# Nanobody substitutions against UPF0235 protein A3A93_00455

The target is the bacterial UPF0235 protein A3A93_00455.

Target sequence: MKIIVVAHPNAKNPRIEKDMLGTLHVYINQPPLEGKANKAIIESLAKFFNTKKNKIMLLSGEKSKYKVFEILIKSLQEIELGSVK

Starting nanobody, numbered sequentially rather than by an antibody scheme: QVQLVESGGGLVQAGGSLRLSCAASGFKDRILRMAWYRQAPGKQRELVAAIVGDDITKYADFVKGRFTISRGNAKNTVYLQMNSLSVEDTAVYYCATSLDGRDDSIKYYWGQGTQVTVSS

Computed backbone of the complex, before any changes:
């Protein structure tokens, strides 16, 4: 399953928030240093999807605010991501 | 100050095509998150397509390859190319964008909508 992420480093309130455009906003308190930010995003996604970090693959946007991840999860019912409908 | 204006809607026969346009004005920066929504009478507004960053796209399942979202050459312009239209595609189509607020909020902006009517 592929998801589009908007990264928000240096956030005061780390969290994951769905938006109306069908993207996942990931707020992390780490700085925008790409290696640290990407690791923190993967950890947040693993918690959000209740899965392991090795099931989460960065496909594109390593140095971008806009990233695409592949998540190796079988059941979409358990996720019900906030595509605004 | 900020404004989104849709155009290109109209009446078309089933199997036909339309291209919707959305022009955004009053924004200081390039708009990197834009989407098309639609709302048919008596139904909830639903996402049709989104474009994020330069070229990351997402489509609703009902699109089934019939529609394409793209950025135009003009700054802050997006298109929705709609092919193989059916009566179920009849709706008001809205352009929308989201921007980051200073307080970690997300601010949303909507256009007025453009009517698409597909006749059989």
């Amino acid at each position: 399953m592929k998801i589009i992420v908007v990264a928000h480093p240096n956030a005061k309130n780390p969290r994951i928030e769905k938006d109306m455009l069908g993207t996942l906003h990931v707020y992390i308190n780490q700085p925008p240093l790409e290696g640290k930010a990407n690791k923190a995003i993967i950890e947040s996604l693993a918690k959000f999807f209740n899965t392991k970090k090795n099931k989460i693959m960065l496909l594109s946007g390593e140095k971008s605010k806009y990233k695409v991840f592949e998540i190796l999860i079988k059941s979409l019912q358990e996720i019900e991501l906030g595509s605004v409908k | 100050q900020v404004q989104l204006v849709e155009s290109g809607g109209g009446l078309v026969q089933a199997g036909g095509s339309l291209r919707l346009s959305c022009a955004a004005s009053g924004f200081k920066d390039r708009i990197l998150r834009m989407a098309w929504y639609r709302q048919a009478p008596g139904k909830q507004r639903e996402l049709v397509a989104a474009i994020v960053g330069d070229d990351i796209t997402k489509y609703a399942d009902f699109v089934k390859g019939r529609f394409t979202i793209s950025r135009g050459n003009a700054k802050n312009t997006v298109y929705l190319q709609m092919n193989s239209l059916s009566v179920e595609d009849t709706a008001v189509y809205y352009c929308a964008t989201s921007l980051d607020g200073r307080d970690d909020s997300i601010k949303y902006y909507w256009g007025q909508g453009t009517q698409v009517t597909v006749s059989s």

Every structure and change in binding described here is computed, not measured.

## S98L

Problem: Ser98, in the binder's CDR3, grazes target Asp19 and Leu21. How does S98L stack up on predicted binding against the starting design, our first reference?

Solution: Far behind it, so the reference stays. The variant cannot be placed reliably on the target, leaving no contacts to interpret. The larger leucine may not fit among its present neighbours.

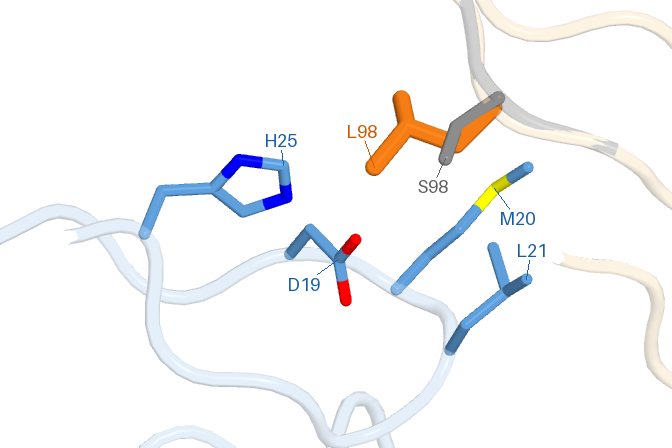
S98L laid onto the reference pose, with the old side chain gray, the new one orange, and target Asp19, Met20, Leu21 and His25 blue. Throughout, dashed lines are the polar contacts of just the one model drawn; the discussion ignores those that don't recur across predictions.

## R33S/D54P

Problem: Binder Arg33 (CDR1) rests against target Tyr66, while binder Asp54 (CDR2) has no lasting contact. Up, down or flat: where does R33S/D54P send predicted binding?

Solution: Up, and this variant becomes the reference. Ser33 brushes target Leu21, and Pro54 takes over the contact with target Tyr66. Removing a bulky arginine may ease crowding, and proline's ring suits an aromatic face, but this variant cannot separate the two effects.

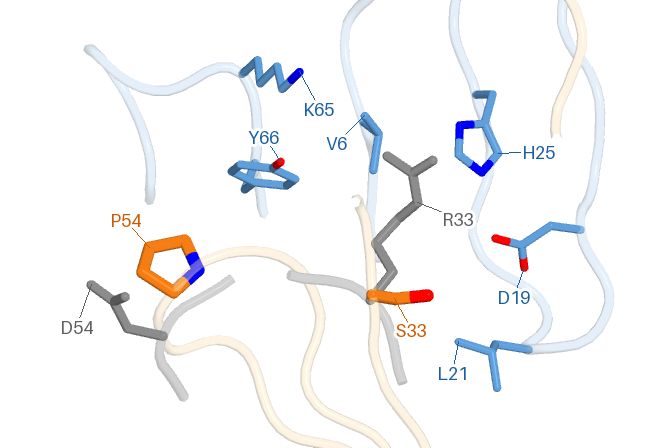
R33S/D54P with target residues including Asp19, Leu21 and Tyr66.

## L32Y

Problem: Binder Leu32 (CDR1) lies loosely against target Val6, His8, His25, Lys65 and Tyr66. Is L32Y predicted to be affinity-enhancing, affinity-reducing or affinity-neutral?

Solution: Affinity-neutral, so Leu32 stays. Tyr32 sits more closely against target Val6, His8 and His25, but binder Leu47 and Ala50 lose their hold on target Leu21. The gains and losses may cancel.

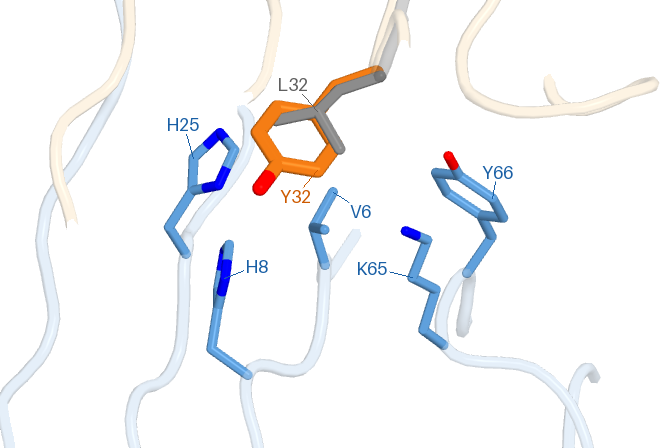
L32Y with target Val6, His8, His25, Lys65 and Tyr66.

## L32D

Problem: L32D puts a negative charge where binder Leu32 skims that same patch. Should we worry about binding?

Solution: Yes, it is predicted to worsen, and the reference holds. Asp32 forms a salt bridge with target Lys65 and both contacts and hydrogen-bonds to target Tyr66. These attractions may not repay the cost of stripping water from a carboxylate.

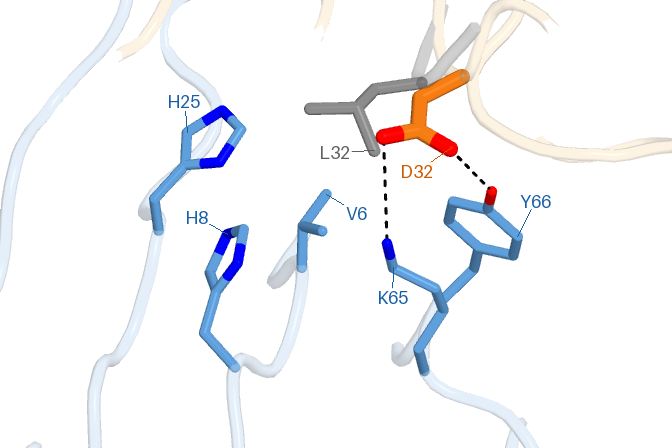
L32D beside target Lys65 and Tyr66, with Val6, His8 and His25 also drawn.

## I31K/I106N

Problem: Binder Ile31 (CDR1) just reaches target Tyr66, and binder Ile106 (CDR3) leans on target His25. Does I31K/I106N make the binder less sticky?

Solution: Yes, far less sticky by prediction, so it is dropped. Neither new residue keeps a stable contact, the binder shifts, and its Asp104 loses contacts with target Arg15 and Tyr27. Lost hydrophobic packing is a plausible cause, though neither substitution is tested alone.

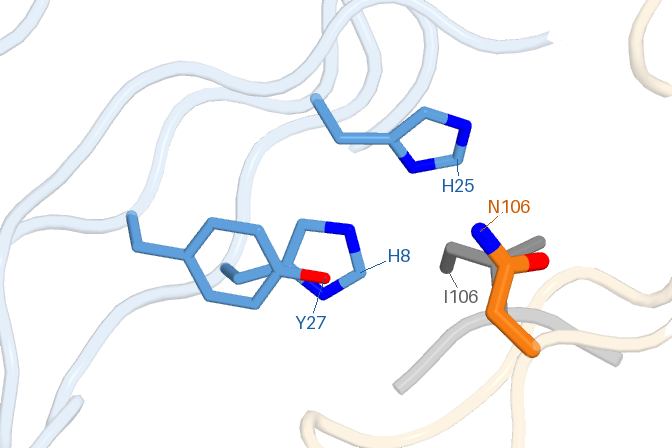
I106N with target His8, His25 and Tyr27.

## Y108Q

Problem: Binder Tyr108 (CDR3) lies against target Asp19 and Met20. Where does Y108Q stand relative to the reference?

Solution: Roughly level in predicted binding, and Tyr108 is retained. Gln108 still contacts target Met20 but gives up Asp19. This suggests that an aromatic ring is dispensable here, at least when the replacement can reach the methionine.

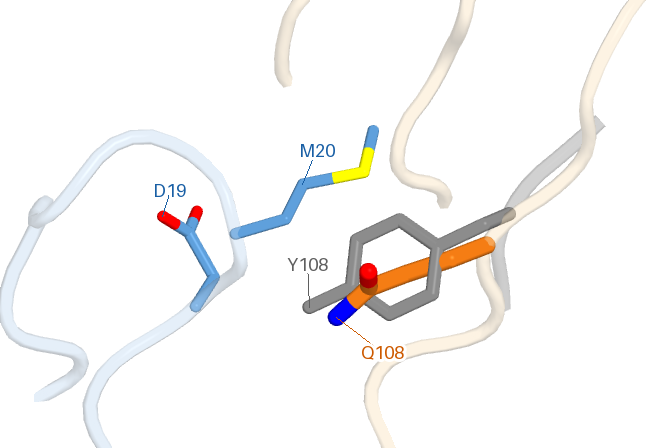
Y108Q with target Asp19 and Met20.

## L32W

Problem: Binder Leu32 makes only glancing contacts around target His25 and Tyr66. With L32W, is predicted binding up, down or flat?

Solution: Down, so leucine stays. Trp32 presses against target Val6, His8, His25 and Tyr66, while binder Leu47 comes away from target Leu21. The large indole may fill this patch at the expense of the fit elsewhere.

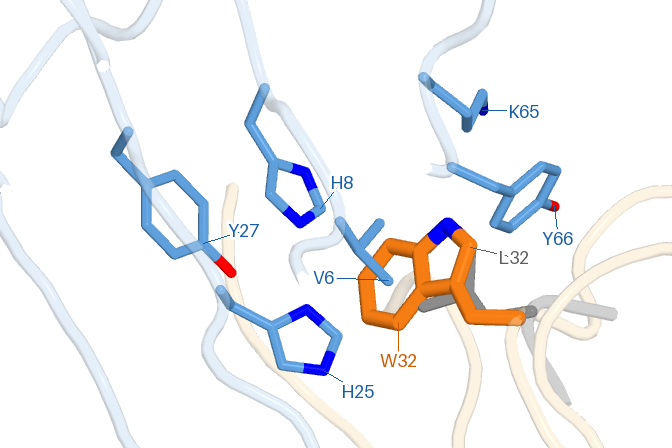
L32W with target residues including Val6, His8, His25 and Tyr66.

## L32D/V52I

Problem: Binder Leu32 skims the patch around target Tyr66, and binder Val52 (CDR2) nestles against target Ile4 and Tyr66. Would you class L32D/V52I as enhancing, reducing or neutral for predicted affinity?

Solution: Strongly reducing, and it is set aside. Ile52 keeps valine's partners, while Asp32 meets target Tyr66 without the salt bridge seen earlier. Since L32D alone costs less, isoleucine seems to add a penalty, perhaps by crowding a snug site.

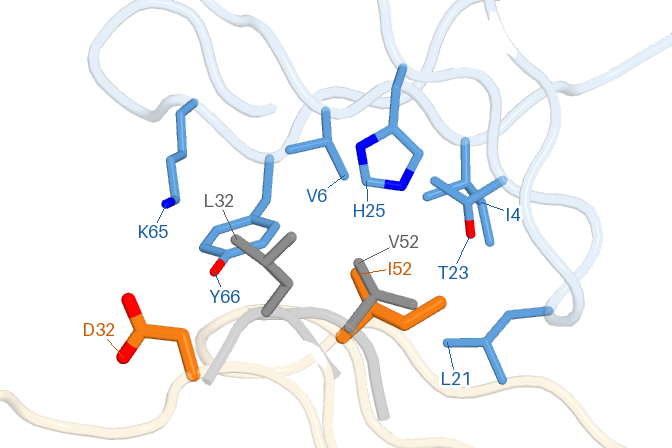
L32D/V52I with target residues including Ile4, Lys65 and Tyr66.

## V52L/K58N

Problem: In the binder's CDR2, Val52 contacts target Ile4 and Tyr66, and Lys58 hydrogen-bonds to the backbone of target Leu21. Is there reason to fear that V52L/K58N wrecks binding?

Solution: Yes, binding is predicted to worsen greatly, and the reference stands. No trustworthy arrangement of the complex emerges. Leucine could be too large, or asparagine too short to reach the backbone, but the blame cannot be assigned.

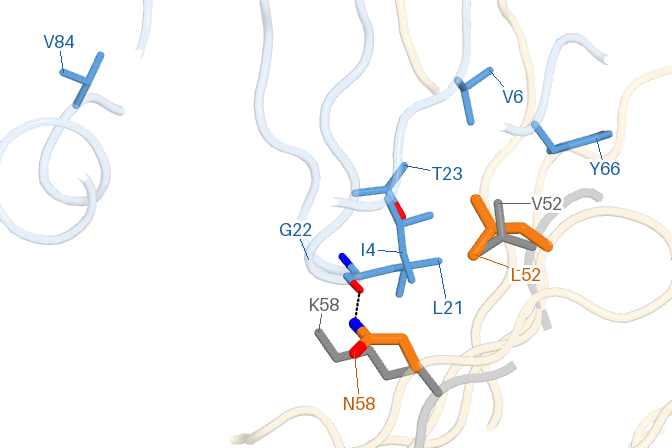
V52L/K58N with target residues including Ile4, Leu21, Gly22 and Tyr66.

## S105P

Problem: Binder Ser105 (CDR3) is in faint contact with target Tyr27. With S105P, does the binder become less sticky toward the target?

Solution: No, it is predicted to become stickier, making this the new reference. Pro105 only grazes target Glu17, but backbone hydrogen bonds appear from binder Arg102 to target Arg15 and from binder Ile106 to target Glu17. Replacing serine may let the loop settle better along this target strand.

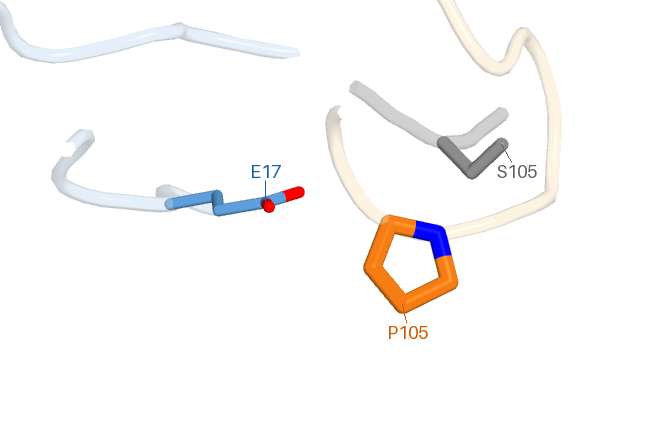
S105P with target Glu17.

## A35V

Problem: Binder Ala35 (CDR1) sits just within reach of target Leu21. How does A35V compare with the reference on binding?

Solution: It is predicted to fall behind, so alanine stays. Val35 meets target Leu21 more fully, but binder Asp104 loses its backbone hydrogen bond to target Arg15. The branched side chain may nudge the binder out of position.

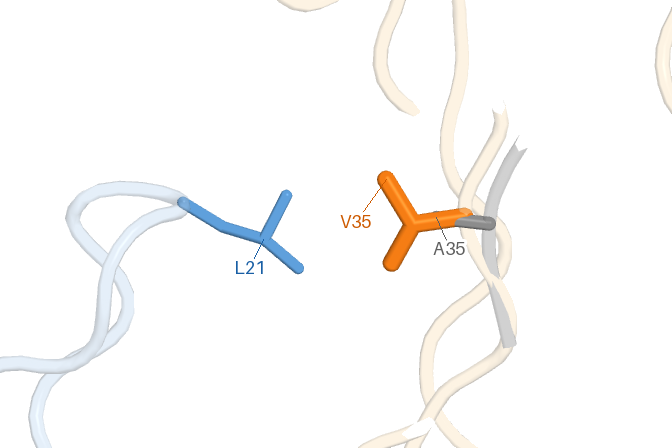
A35V with target Leu21.

## P105G

Problem: Binder Pro105 lightly contacts target Glu17. Does P105G move predicted binding up or down, or leave it flat?

Solution: Flat, and Pro105 is kept. Gly105 brushes target Arg15, Glu17 and Tyr27, while binder Arg102 and Asp104 lose their backbone hydrogen bonds to that arginine. Flexible glycine does about as well as proline, so neither rigidity nor those bonds readily explain the earlier gain over serine.

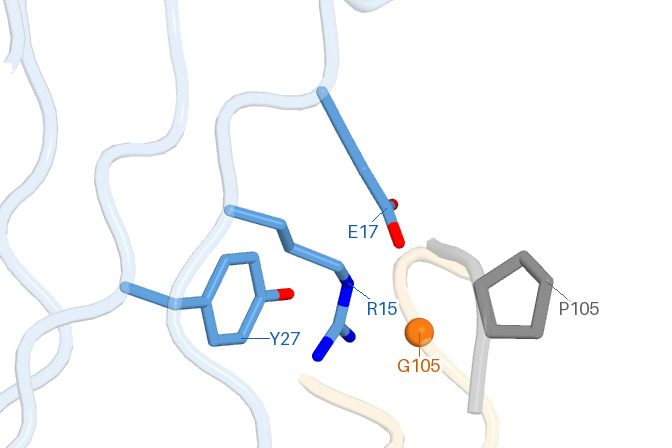
P105G with target Arg15, Glu17 and Tyr27.

## S33L

Problem: Binder Ser33 only skims target Leu21. Which prediction fits S33L: affinity-enhancing, affinity-reducing or affinity-neutral?

Solution: Affinity-reducing, by a wide margin, so serine stays. Leu33 lies against target Leu21, a seemingly suitable hydrophobic pairing, and the contacts do not explain the loss. There may be room here only for a small side chain.

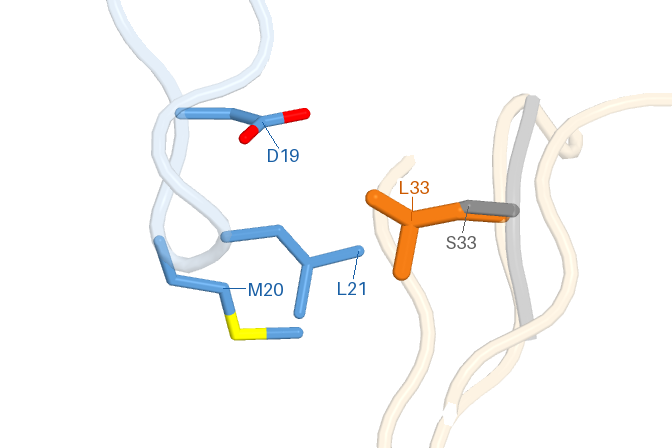
S33L with target Asp19, Met20 and Leu21.

## D100H

Problem: Binder Asp100 (CDR3) has only marginal contact with target His8 and Tyr27. Should the effect of D100H on binding concern us?

Solution: Yes, predicted binding is far worse, and Asp100 remains. The variant's position on the target is too uncertain to give contacts. Aspartate's charge or compact shape may support the loop in a way its light contacts do not reveal.

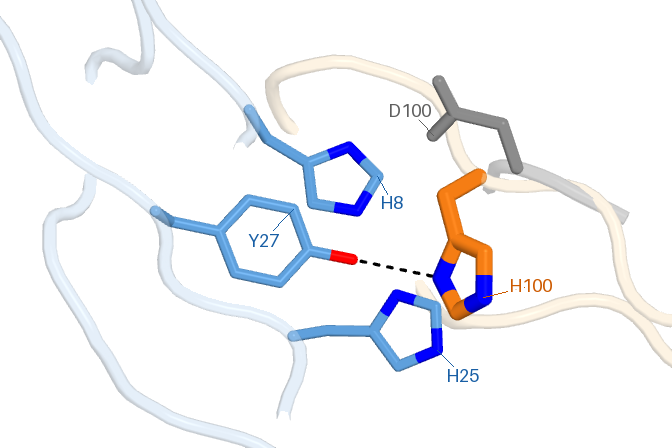
D100H with target His8, His25 and Tyr27.

## S33T/I106W

Problem: Binder Ser33 grazes target Leu21. Binder Ile106 rests on target Glu17 and His25, with a backbone hydrogen bond to the former. Does S33T/I106W cost the binder stickiness?

Solution: Yes, it is modelled as much less sticky and is discarded. Thr33 meets target Leu21, while Trp106 lies on target Glu17 and Asp19, losing His25 and the backbone bond. Added bulk at either position could be responsible.

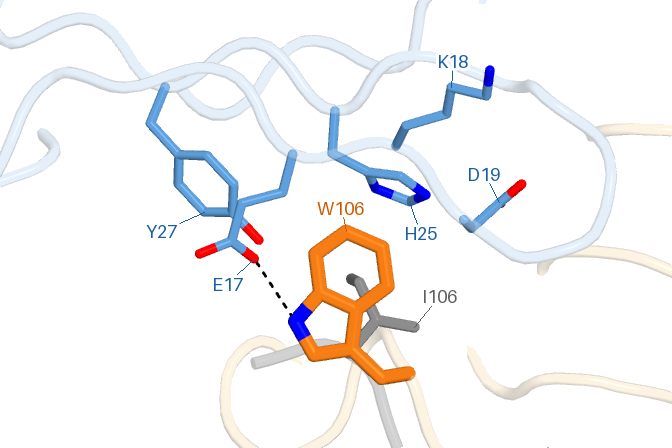
I106W with target residues including Glu17, Asp19 and His25.

## S98L with R33S/D54P/S105P in place

Problem: In the current reference, binder Ser98 has no persistent contact with the target. How does S98L stack up against this reference?

Solution: Ahead of it in predicted binding, so it becomes the reference. Leu98 fits against target Asp19, Met20 and Leu21. Binder Ala35 also closes on that leucine, and binder Tyr37 hydrogen-bonds to the methionine's backbone.

The same substitution fares far worse in the starting design, so its value depends on the surrounding sequence. Removing binder Arg33 may make room for it, though positions 54 and 105 also differ.

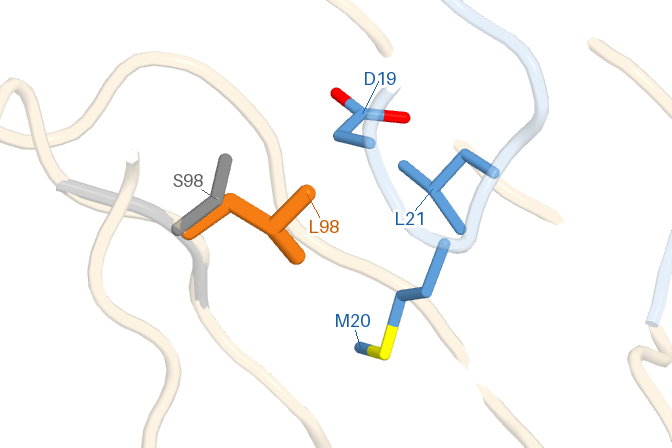
S98L with target Asp19, Met20 and Leu21.

## P54D

Problem: Binder Pro54 sits against target Tyr66, and P54D restores the starting residue. Is the predicted effect on binding up, down or flat?

Solution: Flat, and Pro54 stays. Asp54 makes no lasting contact, so proline's packing appears dispensable. This points to R33S as the likelier source of the gain from R33S/D54P, although the background has since changed.

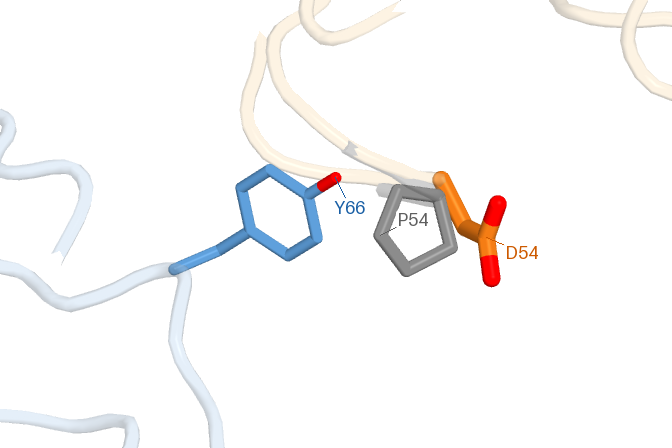
P54D with target Tyr66.

## I56Y

Problem: Binder Ile56 (CDR2) covers target Ile4, Tyr66 and Val68. Is I56Y expected to enhance affinity, reduce it or be neutral?

Solution: It is expected to reduce it, so isoleucine stays. Tyr56 keeps those partners and adds a hydrogen bond to target Ser60, but binder Ala35 loses its packing against target Leu21. A compact aliphatic side chain may suit this hydrophobic patch better than a long ring.

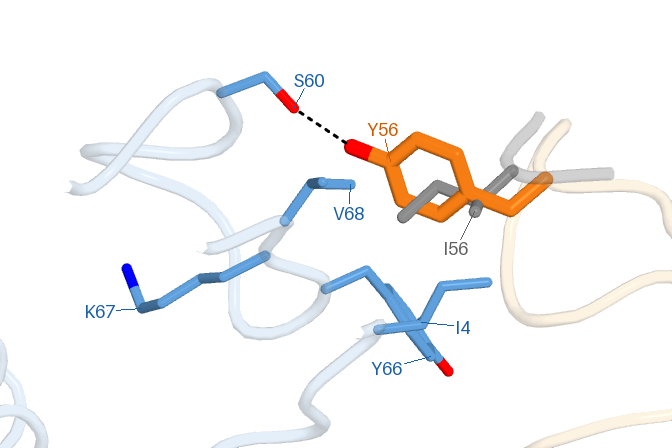
I56Y with target Ile4, Ser60, Tyr66, Lys67 and Val68.

## What the target wants from a binder

The best design in the series carries R33S/D54P/S98L/S105P. It is predicted to bind far better than the start, and its interface is modelled with confidence.

Final sequence: QVQLVESGGGLVQAGGSLRLSCAASGFKDRILSMAWYRQAPGKQRELVAAIVGPDITKYADFVKGRFTISRGNAKNTVYLQMNSLSVEDTAVYYCATLLDGRDDPIKYYWGQGTQVTVSS

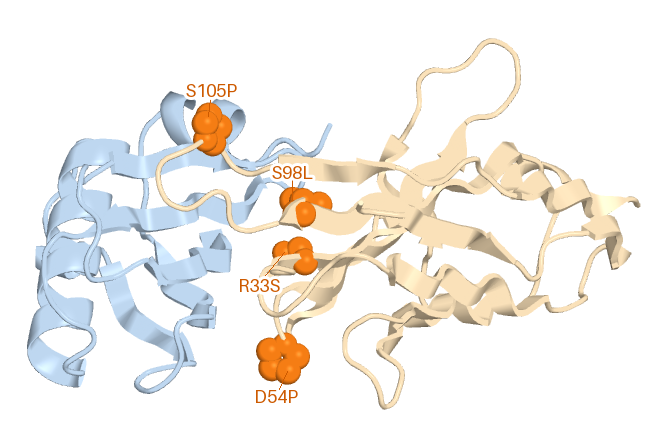
The whole final complex, with the target pale blue, the binder pale orange and the side chains that differ from the start as orange spheres.

The predictions favor a close hydrophobic fit around the target's Met20 and Leu21 loop. Binder Ala35, Ala50, Leu98 and Tyr108 surround it, together with framework Tyr37 and Trp110, while Tyr37 and Lys58 hydrogen-bond to its backbone. Small residues do best at binder positions 33 and 35, and position 108 tolerates glutamine. Leucine at 98 is favored only in the background containing Ser33, Pro54 and Pro105.

On the target strands bearing Ile4, Tyr66 and Val68, the predictions favor the binder's compact aliphatic Val52 and Ile56, while position 54 accepts proline or aspartate. Along target Arg15, Glu17 and His25, the binder's CDR3 supplies backbone hydrogen bonds from Arg102 and Ile106, plus packing from Ile106. That loop does best with aspartate kept at 100 and proline or glycine at 105.

The predictions argue against extra bulk at binder positions 33, 35, 52 and 56, and against aspartate or tryptophan at 32. Replacing binder Lys58 or Ile106 also looks risky, though that evidence comes only from paired substitutions. Above all, they favor preserving the fit of the whole interface over adding a salt bridge, hydrogen bond or larger ring at a single site.